Mutations in a nanobody modelled against a Bacteroidota DUF7683 domain-containing protein

The target was a DUF7683 domain-containing protein from Bacteroidota, possibly a single domain of it: METEVQRLISWFDKETDSLISEYNIEVLISLDELKTIFDPYPDDPLMYMVYDISPEIGVSLNKYFPFSFDFEKYSYQLDCFTAGT

The starting binder was a nanobody, numbered sequentially along its chain: QVQLQESGGGLVQAGGSLRLSCAASGSTSNIVLMGWYRQAPGKEREFVAGIDFLGTLAYADSVKGRFTISRDNAKNTVYLQMNSLKPEDTAVYYCAVLLRVLTPSGRWRPSNEYYWGQGTQVTVSS

Predicted starting complex, target first:
Amino acid sequence: METEVQRLISWFDKETDSLISEYNIEVLISLDELKTIFDPYPDDPLMYMVYDISPEIGVSLNKYFPFSFDFEKYSYQLDCFTAGT
Amino acid sequence: QVQLQESGGGLVQAGGSLRLSCAASGSTSNIVLMGWYRQAPGKEREFVAGIDFLGTLAYADSVKGRFTISRDNAKNTVYLQMNSLKPEDTAVYYCAVLLRVLTPSGRWRPSNEYYWGQGTQVTVSS
Repeated sequence: METEVQRLISWFDKETDSLISEYNIEVLISLDELKTIFDPYPDDPLMYMVYDISPEIGVSLNKYFPFSFDFEKYSYQLDCFTAGT
Repeated sequence: QVQLQESGGGLVQAGGSLRLSCAASGSTSNIVLMGWYRQAPGKEREFVAGIDFLGTLAYADSVKGRFTISRDNAKNTVYLQMNSLKPEDTAVYYCAVLLRVLTPSGRWRPSNEYYWGQGTQVTVSS
């Protein structure tokens, strides 16, 4: 993971709220493409906040990369991490 | 903890210019975004301009071409040069900082909360 900003999909068990796993999408979709899909909060112009992934958003993301969503079992979020130090 | 000190507000005639500054001190190594928001009476606070730790700039559409954000890296200070001011730019301007936080897993992520300055009044008369 060589970029200073890493965006990823995180998903959580709907019953326990435990994090199940993460999938790094930084190299799969650009920030401009994400802005089109998520229509980010006006006060978050660089998409540093957390965004829920609805089924409609999931369909839009699948136009850019394959990903198996199971919205009956899991909740999904777009999240962002920065490099250490 | 971060402390923010704003300056540069005031009264100016339409078409004039002002330069705002905001200096951050304290735990500044974790700043991922510094910028400016504004709030006019009876309106919601709105984003004006920001610069992140990578140097990426963002501007609200209403200020593009008139306002310029810049940063002095050595001083953890951002500046907002405001040119061609209009009466609708009248507002309290707030410096805002977004920090990153260390998660329990040992990774860093941007916080969901801004730290805010006290605000500085900009009044543009016609």

All structures and binding changes described here were computed predictions, not measurements.

Round 1 combined R100F and R107F in CDR3, and the variant was predicted to associate with the target far less readily than the starting design. Arg100 had hydrogen-bonded to target Thr82 and the backbone of Ala83 and Thr85, while Arg107 had formed a salt bridge with target Glu22 and rested against Phe81. Phenylalanine can supply neither polar interaction, a plausible cause, although no reliable complex emerged. The starting design remained the current lead.

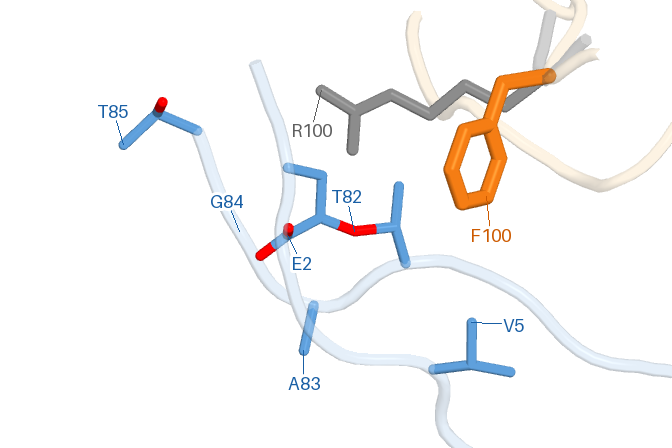
R100F near target Thr82, Ala83 and Thr85, with the old side chain in gray, the new one in orange and target residues in blue. Only one of the repeated predictions is pictured each time, with dashes for its possible hydrogen bonds; the description keeps to bonds found in a majority of the models.

Under L54Q in CDR2 and R109D in CDR3, in round 2, interaction was predicted to be strongly disfavoured. Leu54 had lain against target Glu4, and Arg109 had paired with target Asp79 while contacting Phe81. The variant could not be placed with confidence, but an aspartate facing Asp79 would presumably turn attraction into repulsion.

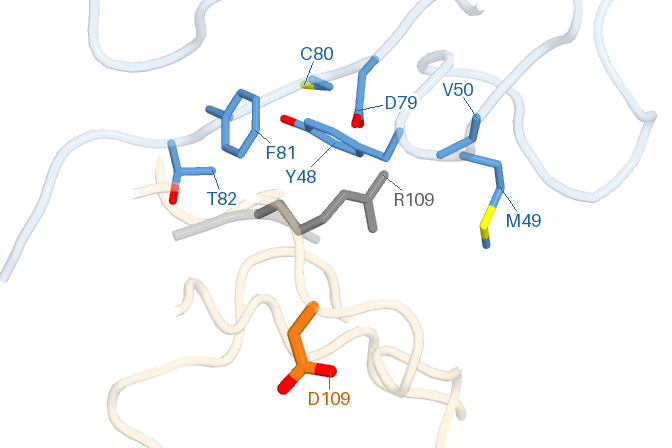
R109D, laid onto the earlier design's pose, near target Asp79 and Phe81.

In round 3, the CDR3 mutations T103L and Y114N yielded a much tighter predicted binder, which became the current lead. Leu103, like the threonine before it, only grazed target Phe81. Asn114 kept the tyrosine's hydrogen bond to the backbone of target Asp43 but gave up its contact with Met49. Elsewhere, binder Val32 met target Tyr48, binder Asn112 settled against target Val50 and hydrogen-bonded to its backbone, and binder Ala58 left target Pro45. The gain may have come from this resettling, but neither mutation could be credited alone.

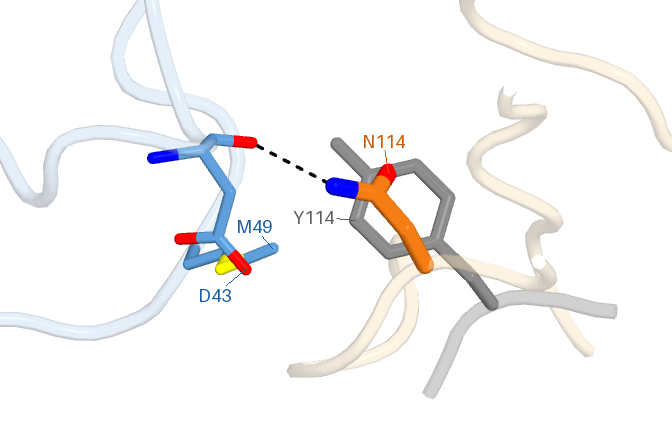
Y114N beside target Asp43 and Met49.

Round 4 introduced D52E in CDR2 with R109Y, and the variant was expected to associate far less readily than the current lead. Asp52 had touched target Leu46 and hydrogen-bonded to Tyr48. The longer glutamate might have misplaced that bond, and tyrosine lacked the charge to pair with target Asp79, but the modelled complex was too uncertain to confirm either idea.

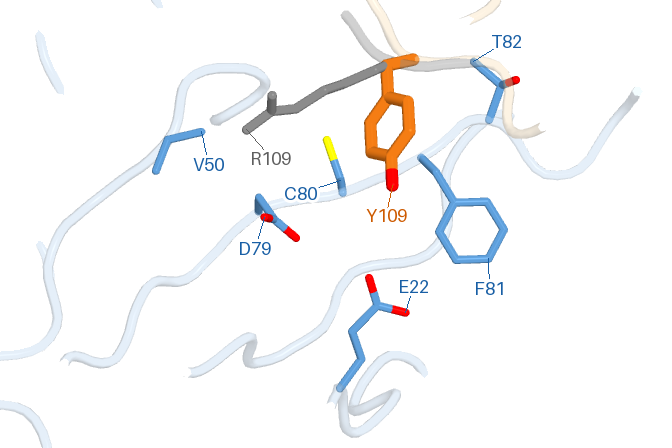
R109Y near target Asp79 and Phe81.

With A58V in CDR2 and W108L in CDR3, in round 5, interaction was predicted to be favoured. Ala58 had scarcely reached target Leu46, whereas the larger valine packed against both Pro45 and Leu46, plausibly covering this nonpolar patch better. Leu108 lost the tryptophan's contact with target Gly84 but kept the main-chain hydrogen bond to Thr82, which needs no particular side chain. Both mutations were carried forward.

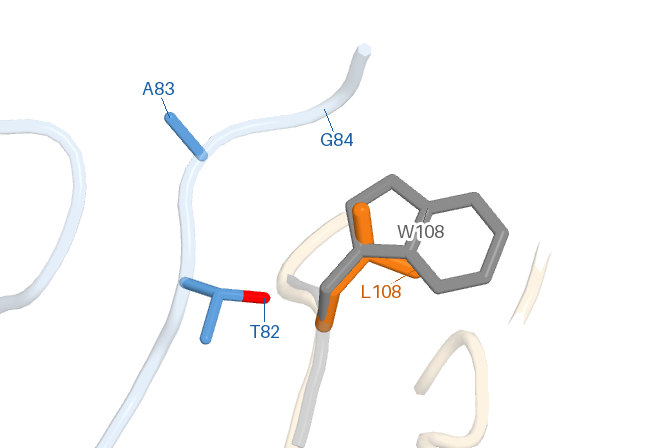
W108L alongside target Thr82, Ala83 and Gly84.

F53R in CDR2 and R107W, applied in round 6, gave a far looser predicted binder with no dependable placement on the target. Phe53 had nestled against target Val5, Tyr48 and Thr82, a largely nonpolar surface likely to suit a ring better than a charge. Tryptophan also could not reproduce the salt bridge to target Glu22.

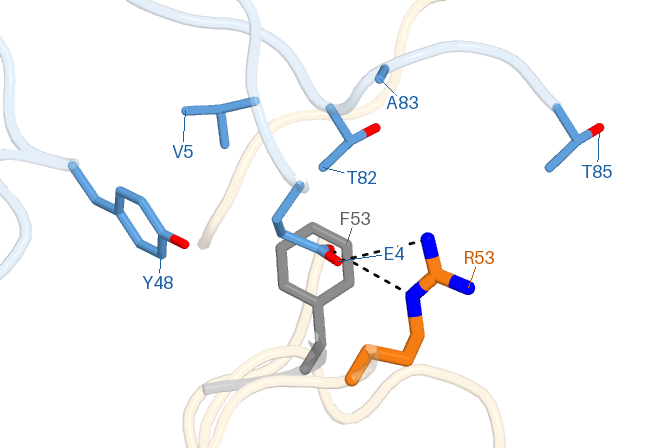
F53R near target Val5, Tyr48 and Thr82.

The round 7 variant, carrying F53W and R107Y, was predicted to associate far less readily than the current lead, and its position was again unresolved. Binder residue 53 stayed aromatic, so the added bulk, the loss of the charge facing target Glu22, or both could have been responsible.

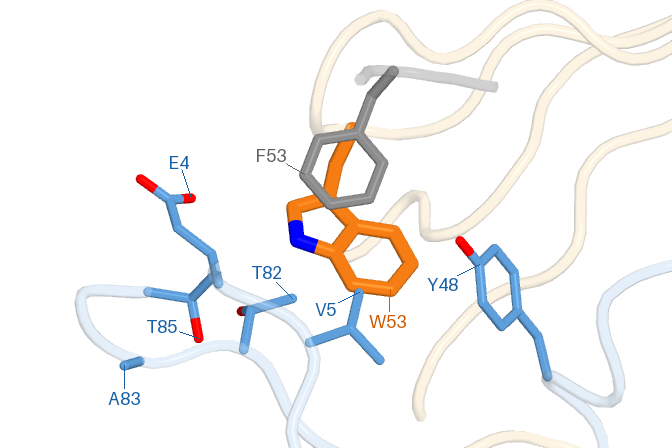
F53W near target Val5, Tyr48 and Thr82.

Under L54Q and R100P, in round 8, modelled interaction was strongly disfavoured, and no trustworthy complex was obtained. Proline could not donate Arg100's hydrogen bonds to target Thr82 and Ala83, and may have constrained the loop. The effect of replacing Leu54 beside target Glu4 stayed unclear, since here, as in round 2, an interface arginine was also removed.

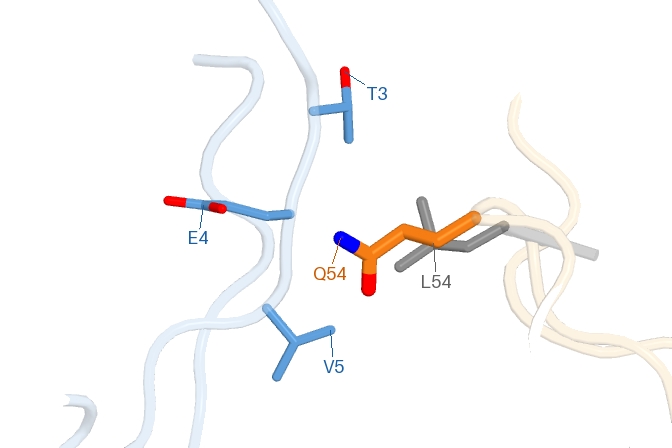
L54Q near target Thr3, Glu4 and Val5.

In round 9, R107E and R109K produced a much looser predicted binder. Lys109 preserved the salt bridge to target Asp79, and both new side chains still lay against Phe81. Glu107, however, brought a negative charge close to target Glu22, making repulsion the likeliest explanation.

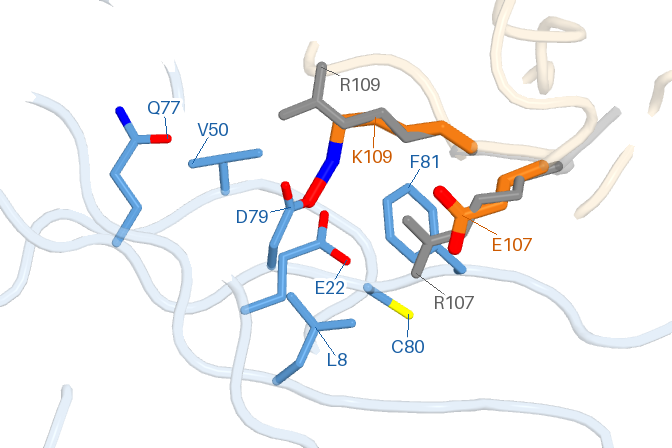
R107E and R109K near target Glu22, Asp79 and Phe81.

Round 10 paired R100G with S111Y in CDR3, and the variant was computed to associate far less readily than the current lead. Glycine made no lasting contact in place of the arginine's hydrogen bonds, and Tyr111, like serine, merely brushed target Met49. Binder Leu108 gained contact with target Thr82, but binder Phe53 drew away from Tyr48 and binder Pro110 from Cys80 and Thr82, suggesting a wider loosening of the interface.

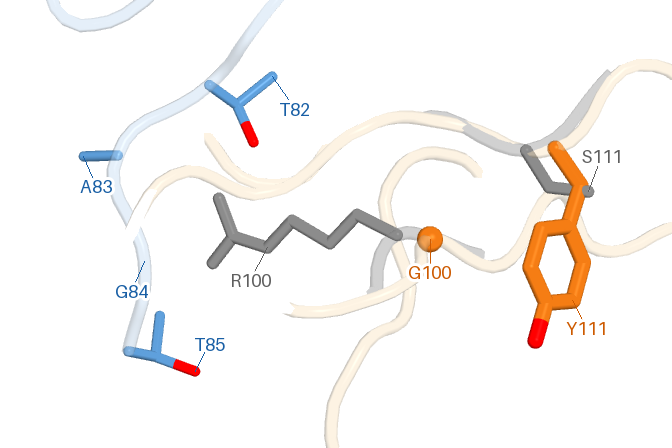
R100G and S111Y, with target residues Thr82 to Thr85 drawn.

With the CDR3 mutations L98V and R100Y, in round 11, interaction was predicted to be strongly disfavoured. The shorter valine may have fallen short of target Tyr48, which Leu98 had contacted, and tyrosine was probably a poor substitute for the flexible hydrogen-bond donor Arg100. No convincing complex was available to check this.

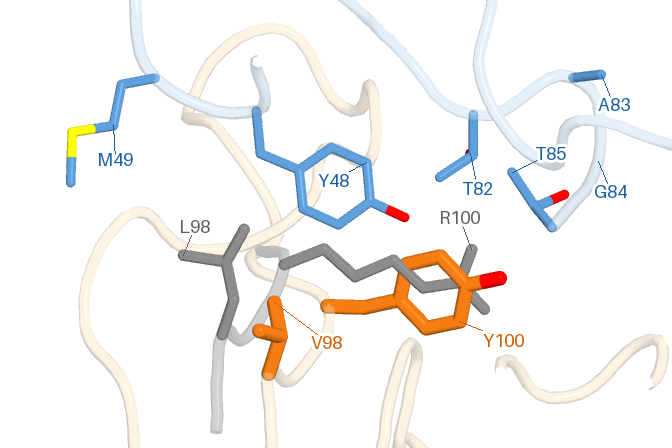
L98V and R100Y near target Tyr48, Thr82 and Ala83.

L33F in CDR1 and S111Q, applied in round 12, yielded a tighter predicted binder and were carried into the current lead. Leu33 had contacted only target Pro45, whereas the broader phenylalanine also reached Leu46. Gln111 remained at the fringe of target Met49. Fuller nonpolar packing was thus the more apparent explanation, although the mutations were not separated.

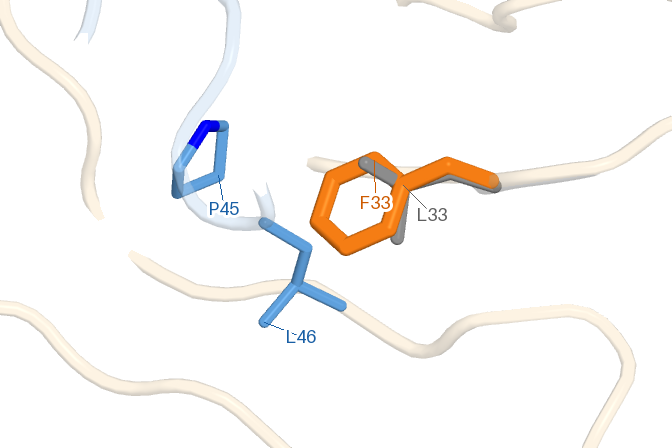
L33F beside target Pro45 and Leu46.

The round 13 variant, with F33Q and L98M, was predicted to associate far less readily than the current lead. Gln33 only skimmed the target loop that the ring had packed against. Met98 held target Tyr48 and added Met49, while binder Val58 gained contact with target Pro45 and binder Asn114 a hydrogen bond to Asp43. These additions apparently could not offset the lost cover over Pro45 and Leu46.

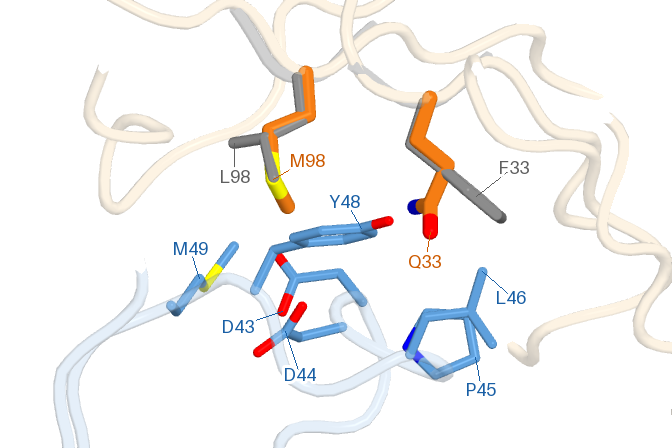
F33Q and L98M near target Pro45, Leu46, Tyr48 and Met49.

Round 14 applied R100F and R107F to the current lead, and interaction was expected to be strongly disfavoured. This time a complex could be interpreted: Phe100 lay against target Thr82, and Phe107 against Phe81, Thr82 and Ala83. The arginines' hydrogen bonds and salt bridge were gone, however, and amid other shifts binder Phe53 lost its packing on target Thr82, as did binder Leu103 and Arg109 on Phe81. Nonpolar contact seemed unable to replace the polar interactions here.

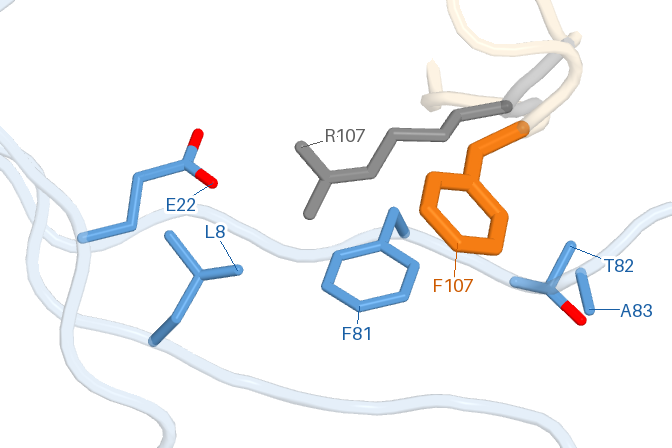
R107F near target Glu22, Phe81, Thr82 and Ala83.

In round 15, L103Y and L108Q gave a looser predicted binder. Tyr103 rested on target Phe81, as leucine had in the current lead, and Gln108 kept the main-chain bond to target Thr82 while its backbone made a further hydrogen bond to that residue. The contacts did not explain the decline.

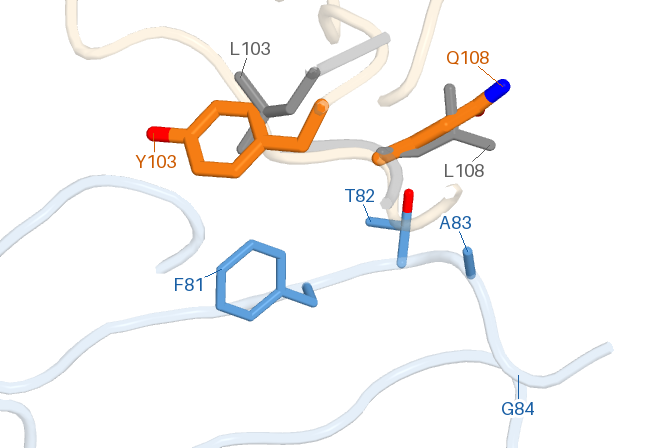
L103Y and L108Q near target Phe81 and Thr82.

Round 16 introduced R100N and R107T, and the variant was predicted to associate less readily than the current lead. Asn100 retained a hydrogen bond to target Thr82 but not to the Ala83 backbone. Thr107 still touched target Phe81 without pairing with Glu22, and binder Leu103 slipped off Phe81. The partly preserved bonding may explain why the decline was milder than with phenylalanines.

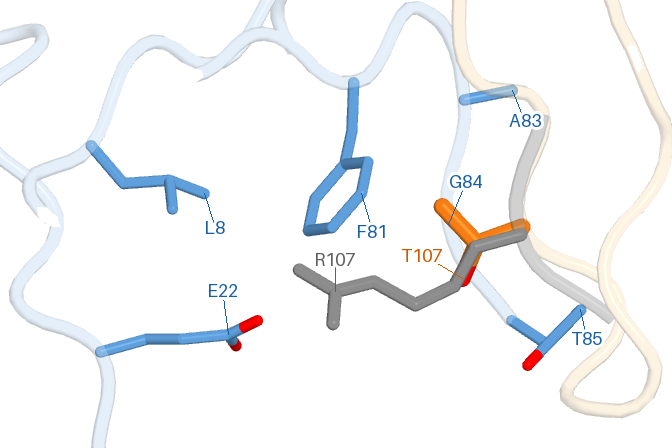
R107T near target Glu22 and Phe81.

Under the CDR3 mutations S105G and L108Y, in round 17, predicted interaction was essentially unaffected, and the current lead was retained. Neither serine nor glycine at binder position 105 engaged the target consistently. Tyr108 kept the main-chain bond to target Thr82 and added contact with Gly84, while binder Leu103 lost target Phe81, possibly an even trade.

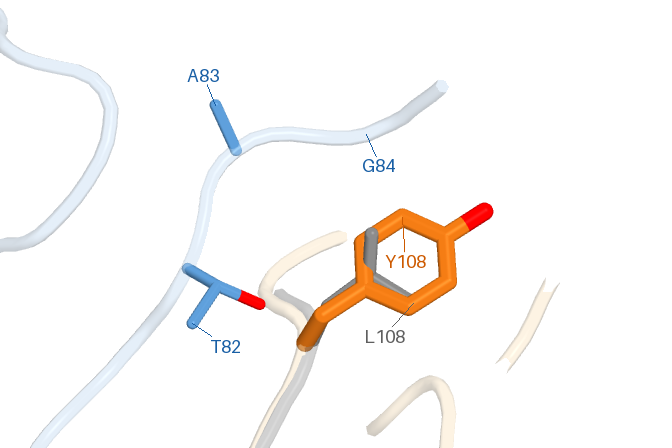
L108Y alongside target Thr82, Ala83 and Gly84.

L98N and R100H, applied in round 18, yielded a looser predicted binder. Asn98 gave up the leucine's packing on target Tyr48 and only brushed Met49. His100, like asparagine earlier, hydrogen-bonded to target Thr82 but missed the Ala83 backbone, perhaps for lack of reach. Either loss could have contributed.

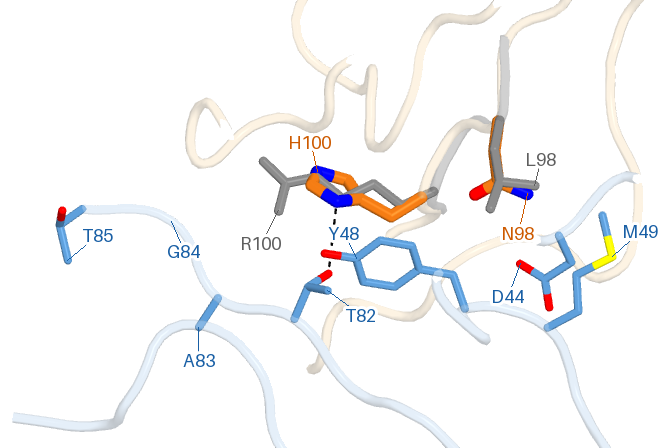
L98N and R100H near target Tyr48, Met49, Thr82 and Ala83.

The best design was that of round 12, which carried L33F, A58V, T103L, W108L, S111Q and Y114N. It had a confidently modelled interface and was predicted to bind far better than the starting nanobody.

Its sequence was: QVQLQESGGGLVQAGGSLRLSCAASGSTSNIVFMGWYRQAPGKEREFVAGIDFLGTLVYADSVKGRFTISRDNAKNTVYLQMNSLKPEDTAVYYCAVLLRVLLPSGRLRPQNENYWGQGTQVTVSS

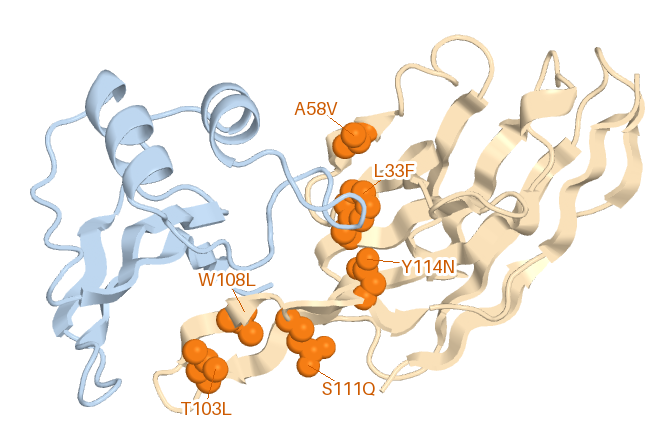
The whole final complex, with the target in pale blue, the binder in pale orange and the side chains that differ from the start as orange spheres.

Overall, the predictions favoured positive charges at binder positions 107 and 109, facing target Glu22 and Asp79 on either side of Phe81, and an arginine at 100 bonding to target Thr82 and the Ala83 backbone. Along the target loop, they favoured nonpolar cover of Pro45 and Leu46 by binder Phe33 and Val58, with binder Val32, Asp52, Phe53 and Leu98 surrounding Tyr48. Binder Asn112 and Asn114 supplied hydrogen bonds to the target backbone at Val50 and Asp43. Position 108 bonded through its main chain and appeared to accept leucine or tyrosine. The predictions argued against acidic residues facing Glu22 or Asp79, aromatic replacements for the three arginines, and polar side chains at binder positions 33 and 98. Because mutations were always tested in pairs, these preferences remained inferences about each position.